# Reshaping a nanobody against a type VI secretion lipoprotein

The nanobody covers a patch of helix, strand and loop, where hydrophobic side chains lie among charged ones. The target is a VC_A0113 family type VI secretion lipoprotein from Methylococcaceae, or possibly one domain of it. All structures and binding effects here come from computation, not experiment.

Target: MKRSRFVPVLSFVLLQACGSAPPAPPAPVPEPPTVVNLKISSAANLNADAIGAGAPVMLRIYQLRETSAFNSADFFSLFDKDQATLSAEMARKQELLIKPNDHLSLSLQLEPDIKTLGIFAAFRLLDNAQWRAMLPVTAHQTQTAEIKLQGNTVRVEPLQPGINKP

Starting nanobody: EVQLQASGGGLVQPGGSLRLSCAASGISSRRYRRSWYRQAPGKQREVVATILGEDFTYYQDSVEGRFTISRDMAKNTVYLQMNSLKPEDTAVYFCNAEGIGRDFTEYWGQGTQVTVSS

Co-folded model of the target and the binder:
């Protein structure tokens, strides 16, 4: 008679079975995509040819997981053998023809493990050339940057929203 | 010694085709930008087509779609396939090689005449 009145386990089970289920955990919030918007421009004197006229240049944009191979490579290691040189550091590349007096916009959606865009321009004249540049990438953000090509120089500059340029 | 030997010019009718060749000796195949230039009588020499590395190419607007530059790395030879030729393509064609790197040099082949007339 005394043991049949103790059903505390059934009360506990009834609370779980009849009670309000705990709230479902919030759905995971998706991370924003990683996006880089590039504004690419070139000067009239770009990559001058043998008669002194501005000429097109090959521009490569490497999507890099790490930067050590890109930074230590010489020009010809990138120019001739970039896949072997960059190996697992390179996820993807874009290869573009840039003409003198050109304006191009490019939007890249990147995998979250991309840390840097490596910029390589295959200039004809390498003496005092700036043929390499890097743009740091912040995961899960949209960034804008300019790539400017002039003479035998490539530069990349991040753009901040609302910054007036001189 | 570097030498560029251009060949394959000739007389053709409008709409015809020619293939120019430029064999090089004394330079590496990959480390030179290889170009075809042309010069019509009384005009400035102008670039027609360029190949960089194995297969990165670009063209003057007036020849794009009609001309194709290519190379044979083993023969160190560059070709210009010229299709749908027009009288305005009449010129002396020169091949050129421009070193990429610190030892900037440029080399020119002798011209080869291309004449397009009926």
């Amino acid at each position: 008679m005394k043991r049949s009145r103790f059903v505390p386990v059934l009360s506990f089970v009834l609370l779980q079975a009849c009670g309000s289920a705990p709230p479902a955990p919030p759905a995971p919030v998706p991370e924003p995509p990683t996006v880089v918007n590039l504004k690419i421009s070139s000067a009239a004197n770009l990559n001058a040819d043998a008669i002194g006229a501005g000429a097109p240049v090959m521009l490569r944009i490497y999507q890099l997981r790490e930067t050590s191979a890109f930074n230590s490579a010489d020009f010809f290691s990138l120019f001739d053998k970039d896949q072997a040189t960059l190996s697992a550091e390179m996820a993807r590349k874009q290869e573009l023809l840039i003409k003198p007096n050109d304006h191009l916009s490019l939007s890249l959606q990147l995998e979250p493990d991309i840390k840097t865009l490596g910029i390589f321009a295959a200039f004809r004249l390498l003496d005092n050339a700036q043929w390499r540049a890097m743009l740091p990438v912040t995961a899960h953000q949209t960034q804008t940057a300019e790539i400017k090509l002039q003479g035998n120089t490539v530069r990349v500059e991040p753009l901040q929203p609302g910054i007036n340029k001189p | 010694e570097v030498q560029l030997q251009a060949s394959g010019g000739g007389l053709v009718q409008p709409g015809g085709s020619l293939r120019l060749s430029c064999a090089a000796s004394g330079i590496s195949s990959r480390r030179y930008r290889r170009s075809w230039y042309r010069q019509a009588p009384g005009k400035q020499r102008e670039v027609v087509a360029t190949i960089l590395g194995e297969d990165f190419t670009y063209y003057q607007d007036s020849v794009e779609g009609r001309f194709t530059i290519s190379r044979d790395m083993a023969k160190n030879t560059v070709y210009l396939q010229m299709n749908s030729l027009k009288p305005e393509d009449t010129a002396v064609y020169f091949c050129n090689a421009e070193g990429i790197g610190r030892d900037f040099t440029e080399y020119w082949g002798q011209g080869t005449q291309v004449t397009v007339s009926s």

Numbering runs sequentially along each chain, without an antibody numbering scheme.

## 1. What does leucine do at position 58?

The first candidate makes Y58→L in CDR2, where the tyrosine rests on the target's P56 and L97. It is expected to be a weaker binder and is dropped. No reliable pose emerges, though a branched chain may fit this surface less well than a ring.

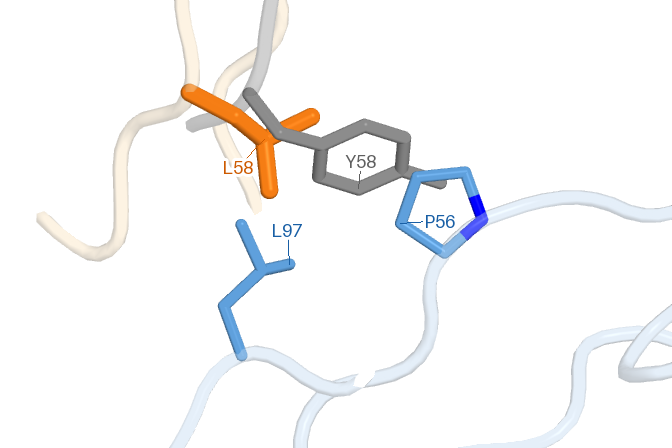
Y58→L near target P56 and L97, with the old side chain gray, the new one orange and the target blue. These views use one predicted model apiece and draw its polar contacts as dashes; the discussion ignores those that don't recur across predictions.

## 2. How do two conservative replacements fare?

F56→Y + I100→L changes CDR2's contact with target M58, E95, L96 and L97, and CDR3's with F75, F76, F79 and L126. Predicted affinity falls sharply. With the pose uncertain, neither the added hydroxyl nor the shifted branch can be singled out.

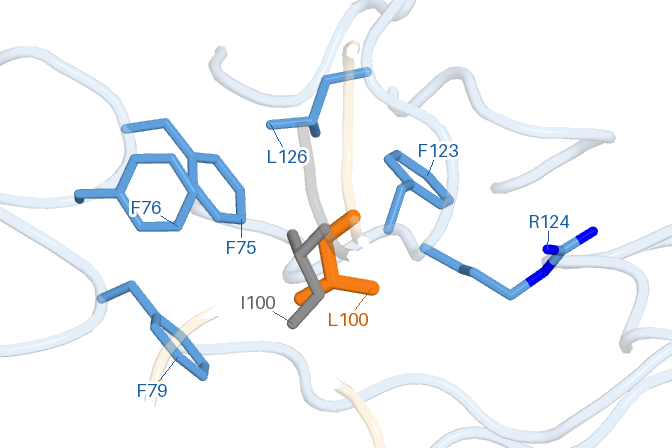
I100→L, overlaid on the earlier pose, with target F75, F76, F79 and L126.

## 3. What if an acid becomes a base?

In R30→K + E98→R, CDR1's R30 lies against target D80, while CDR3's E98 pairs with R124 and hydrogen-bonds to A50's backbone. The pair is expected to hurt badly. No dependable pose forms, but swapping a salt bridge for two neighboring positive charges is a plausible cause.

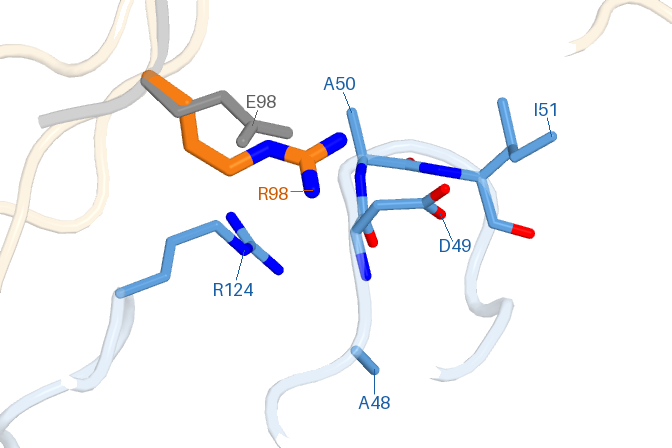
E98→R, overlaid on the earlier pose, with target A50 and R124.

## 4. Can two loops trade charge and aromatic bulk?

R30→W + F56→D replaces the arginine beside target D80 and the ring over M58 and L97. This candidate is expected to be a much weaker binder. Its placement is unresolved, although aspartate seems ill suited to hydrophobic neighbors and the acidic E95.

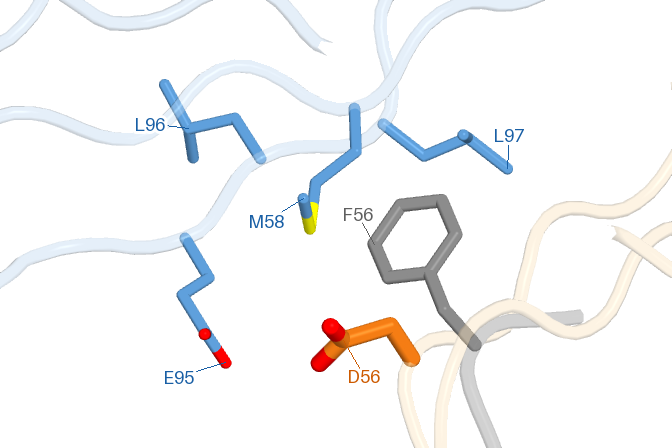
F56→D with target M58, E95, L96 and L97.

## 5. What happens with smaller side chains at 56 and 102?

F56→L + R102→S shrinks that same ring and a CDR3 arginine that only grazes target L126 and D127. Predicted affinity rises, making this the best design so far.

L56 keeps all its predecessor's contacts except L96. The binder's S102 and G101 gain backbone hydrogen bonds to target R124 and F123, respectively. Serine may let CDR3 settle closer, though the two replacements are not tested apart here.

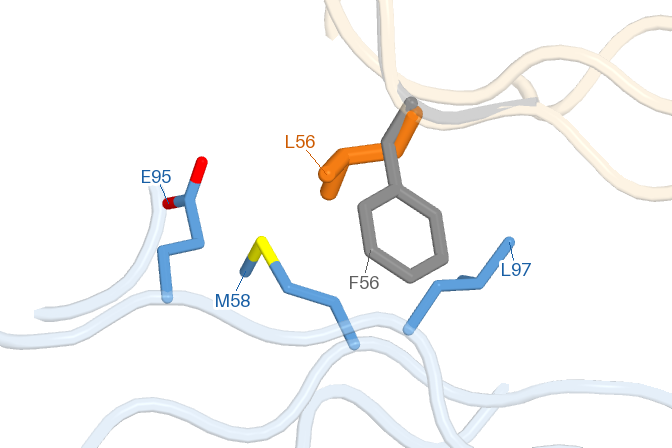
F56→L with target M58, E95 and L97, the old binder overlaid on the new pose.

## 6. Do CDR3's light contacts matter?

G99→Q + E106→S changes residues that merely brush target R124 and A50, respectively. Predicted affinity holds about steady, and neither is kept. Both new side chains remain just as peripheral, which probably explains the indifference.

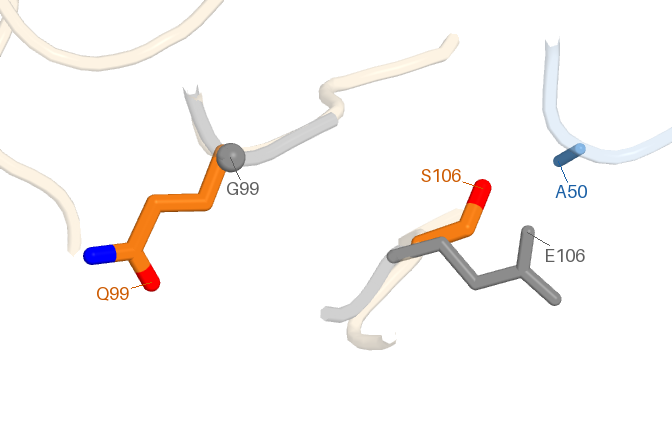
E106→S and G99→Q with target A50.

## 7. How does CDR3 take extra bulk?

E98→Y + G99→L replaces the glutamate touching target A50 and R124, plus the glycine skimming R124. Together they are expected to reduce affinity greatly. No trustworthy pose results. Both candidates lacking E98 fare poorly, suggesting that the acid matters, but each carries a second replacement.

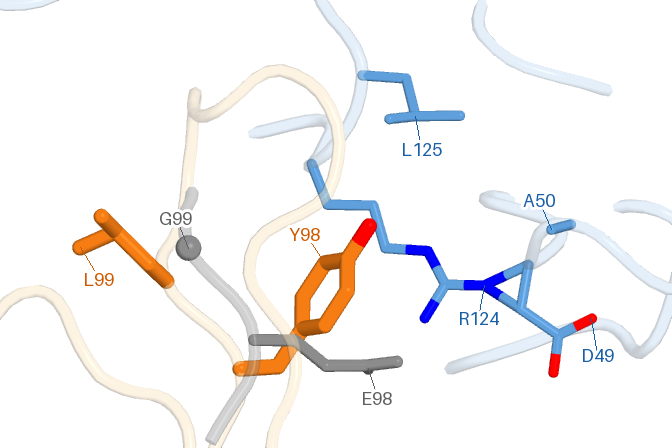
E98→Y and G99→L with target D49, A50, R124 and L125.

## 8. What do two tyrosines bring?

R33→Y + F104→Y pairs a CDR1 change with one in CDR3. R33 hydrogen-bonds to the backbone of target P56 but sits near the like-charged R124, while F104 leans on L125. The candidate is expected to be a much stronger binder and becomes the best design so far.

The pose shifts. Y33 meets target V57 and hydrogen-bonds to the backbones of M58 and A122, while Y104 spreads across D49, A50, R124 and L125. Relief of charge repulsion probably contributes, though the credit cannot be divided.

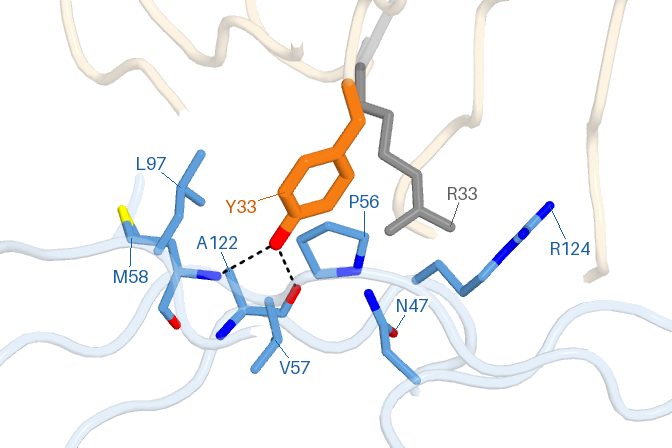
R33→Y with target V57, M58, A122 and R124.

## 9. Leucine or phenylalanine at 56?

L56→F restores the original ring where leucine now touches target M58, E95, L96 and L97. The replacement is expected to help and is carried forward.

F56 covers V57, M58 and L97, and binder Y33 now hydrogen-bonds to target N47. A broad ring probably fills this surface better, hinting that the gain in candidate 5 came from serine.

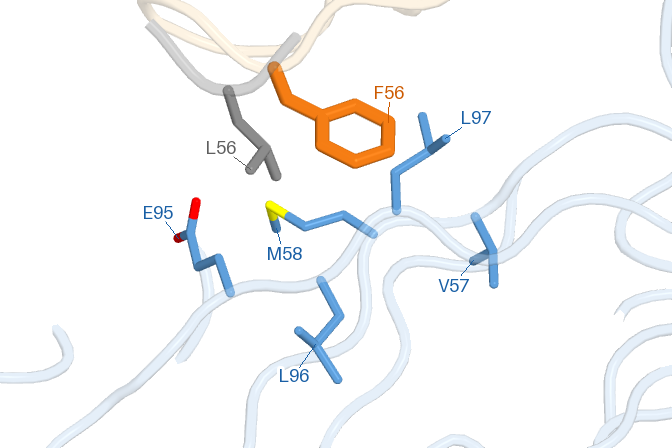
L56→F with target V57, M58 and L97.

## 10. What about methionine at 30 and glutamine at 58?

R30→M + Y58→Q replaces an arginine at the fringe of target F79 and D80, and the tyrosine on P56 and L97. Predicted affinity falls steeply. M30 hardly reaches F79, and Q58 keeps L97 but loses P56. A flexible polar chain may cover this spot poorly, although the lost charge could also matter.

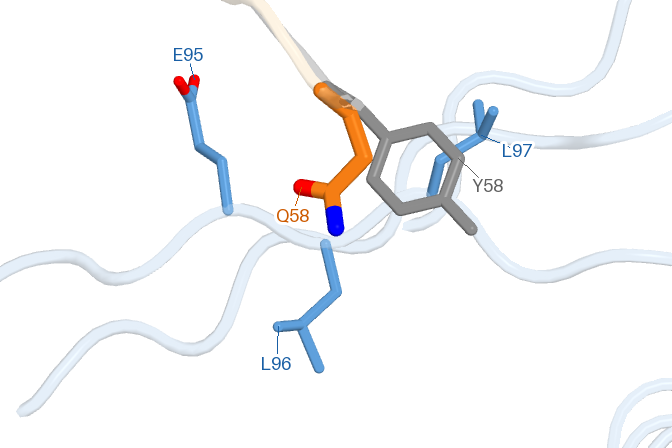
Y58→Q with target E95, L96 and L97, the old binder overlaid on the new pose.

## 11. Can the ring and the charge sit elsewhere?

With R31→Y + F56→E, the residues at stake are CDR1's R31, which lies on target F76 and salt-bridges D80, and the ring on V57, M58 and L97. The combination is expected to hurt severely.

Y31 still touches F76, adds F79 and hydrogen-bonds to D80. E56, however, loses V57 and M58 and sits near the negative E95, making it the likelier culprit.

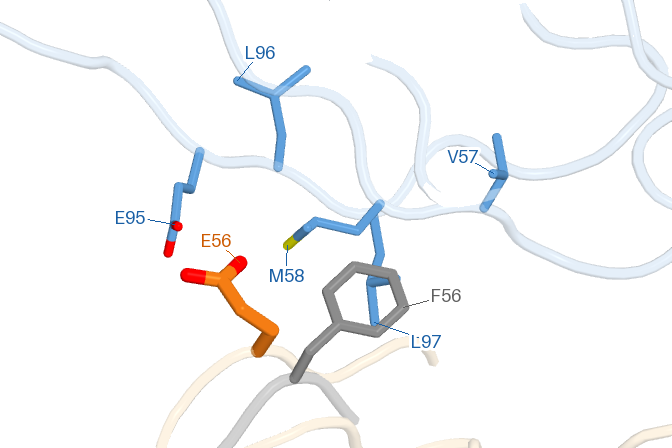
F56→E with target V57, M58, E95 and L97.

## 12. How do proline and phenylalanine compare with tyrosines?

Y58→P + Y104→F replaces the tyrosine on target P56 and L97, and another that by now barely reaches L125. This pair is expected to enhance affinity, and it becomes the best design so far.

P58 retains both contacts, binder F56 gains target P56, and F104 settles against D49, A50 and R124. Proline's compact ring may supply a fit that leucine and glutamine lack, but either replacement could be responsible.

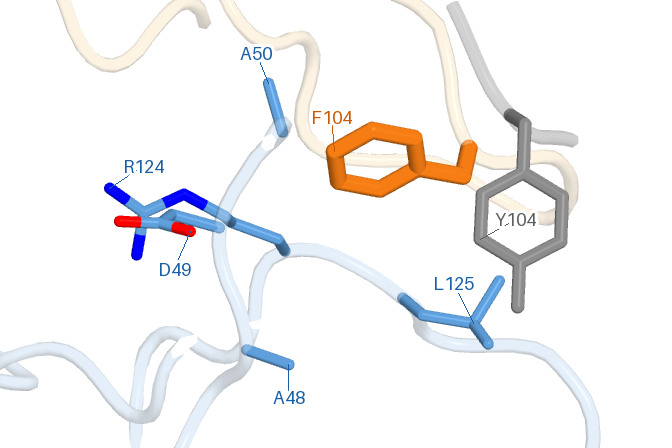
Y104→F with target D49, A50, R124 and L125.

## 13. What do aspartates do at the rim?

Y59→D + S102→D alters a CDR2 residue grazing target K99 and the serine grazing L125, L126 and D127. Predicted affinity falls. Neither aspartate holds a steady contact, and binder Y37 loses target D49 and I51. These indirect changes leave the cause unclear.

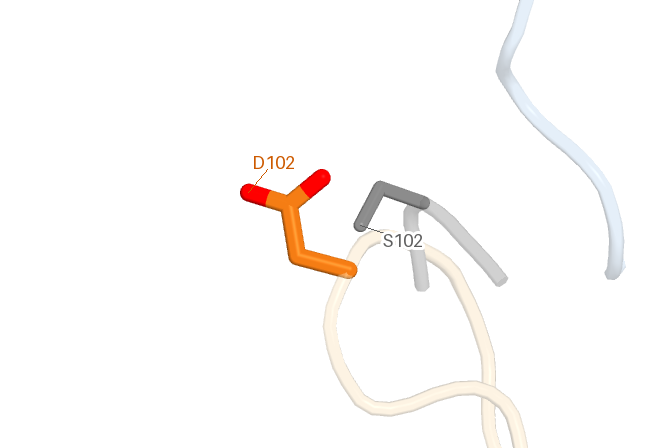
S102→D, the old binder overlaid on the new pose, with no target residue close enough to draw.

## 14. How does leucine at 56 fare in this setting?

F56→L comes alone this time, replacing a ring that spans target P56, V57, M58 and L97. It is expected to reduce affinity substantially. Leucine only skims E95 and L97, supporting the inference that this position benefits from phenylalanine's breadth.

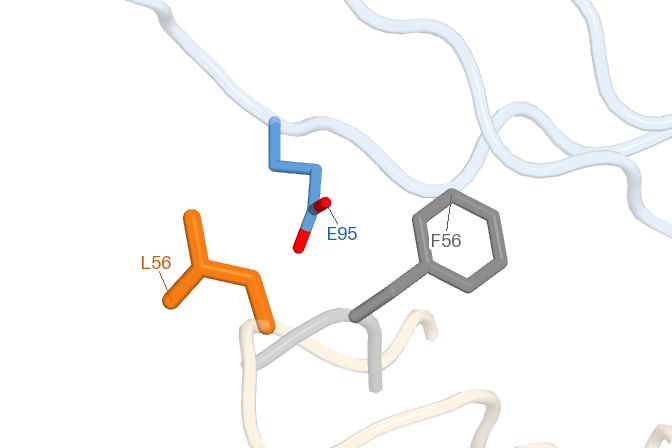
F56→L with target E95, the old binder overlaid on the new pose.

## 15. And leucine at 104?

F104→L removes the ring lying against target D49, A50 and R124. Predicted affinity is essentially unchanged, so phenylalanine stays. L104 rests on L125 instead, and binder E98 packs against R124, which may make up the difference.

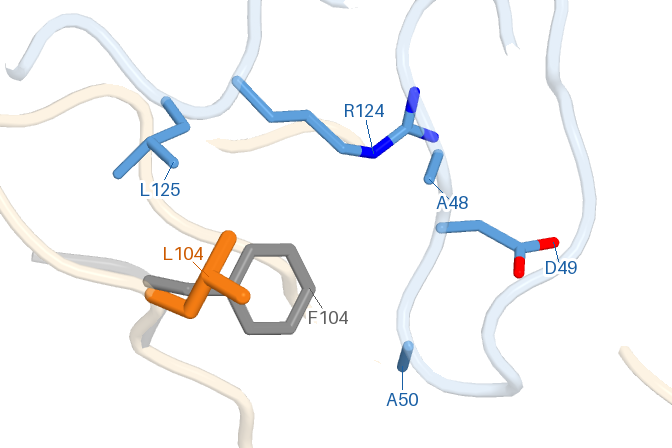
F104→L with target D49, A50, R124 and L125.

## 16. What if both phenylalanines change?

F56→P + F104→R replaces the ring on target P56, V57, M58 and L97, and the one on D49, A50 and R124. The result is expected to be a far weaker binder.

The new proline scarcely touches L97, while R104 hydrogen-bonds to the backbones of target A48 and D49. Lost packing at binder position 56 probably explains much of the drop.

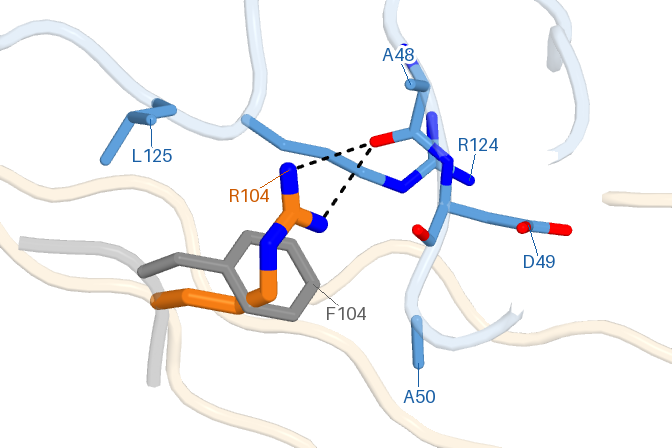
F104→R with target A48, D49, A50 and R124.

## What does this target want?

Candidate 12 is the best overall, carrying R33→Y + Y58→P + R102→S relative to the start. It has a confidently modelled interface and is expected to be a much stronger binder than the starting nanobody.

Final nanobody: EVQLQASGGGLVQPGGSLRLSCAASGISSRRYYRSWYRQAPGKQREVVATILGEDFTPYQDSVEGRFTISRDMAKNTVYLQMNSLKPEDTAVYFCNAEGIGSDFTEYWGQGTQVTVSS

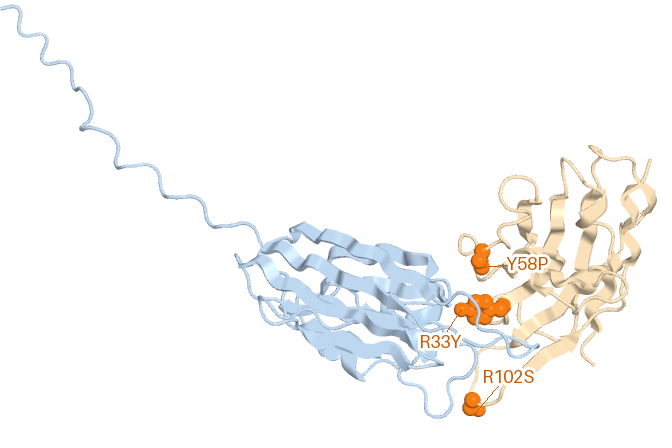
The final complex, with the target pale blue, the binder pale orange and side chains that differ from the start as orange spheres.

The predictions favor hydrophobic coverage of two target patches. Binder F56 and P58 cover the area around target P56, V57, M58 and L97, with phenylalanine at 56 the best-supported choice. Binder I100 sits among target F75, F76, F79 and L126, and L52 links the patches.

Around them, the models favor complementary charges: binder R31 with target D80, D61 with K99, and E98 with R124. They also favor a neutral tyrosine at binder position 33, hydrogen-bonding to target N47 and A122, and a small serine at 102, beside G101's backbone bonds to the target. Position 104 accepts phenylalanine or leucine.

The predictions argue against smaller or acidic side chains at binder position 56, leucine or glutamine at 58, losing the acid at 98, and positive charge facing target R124. Many of these lessons come from paired replacements and remain tentative.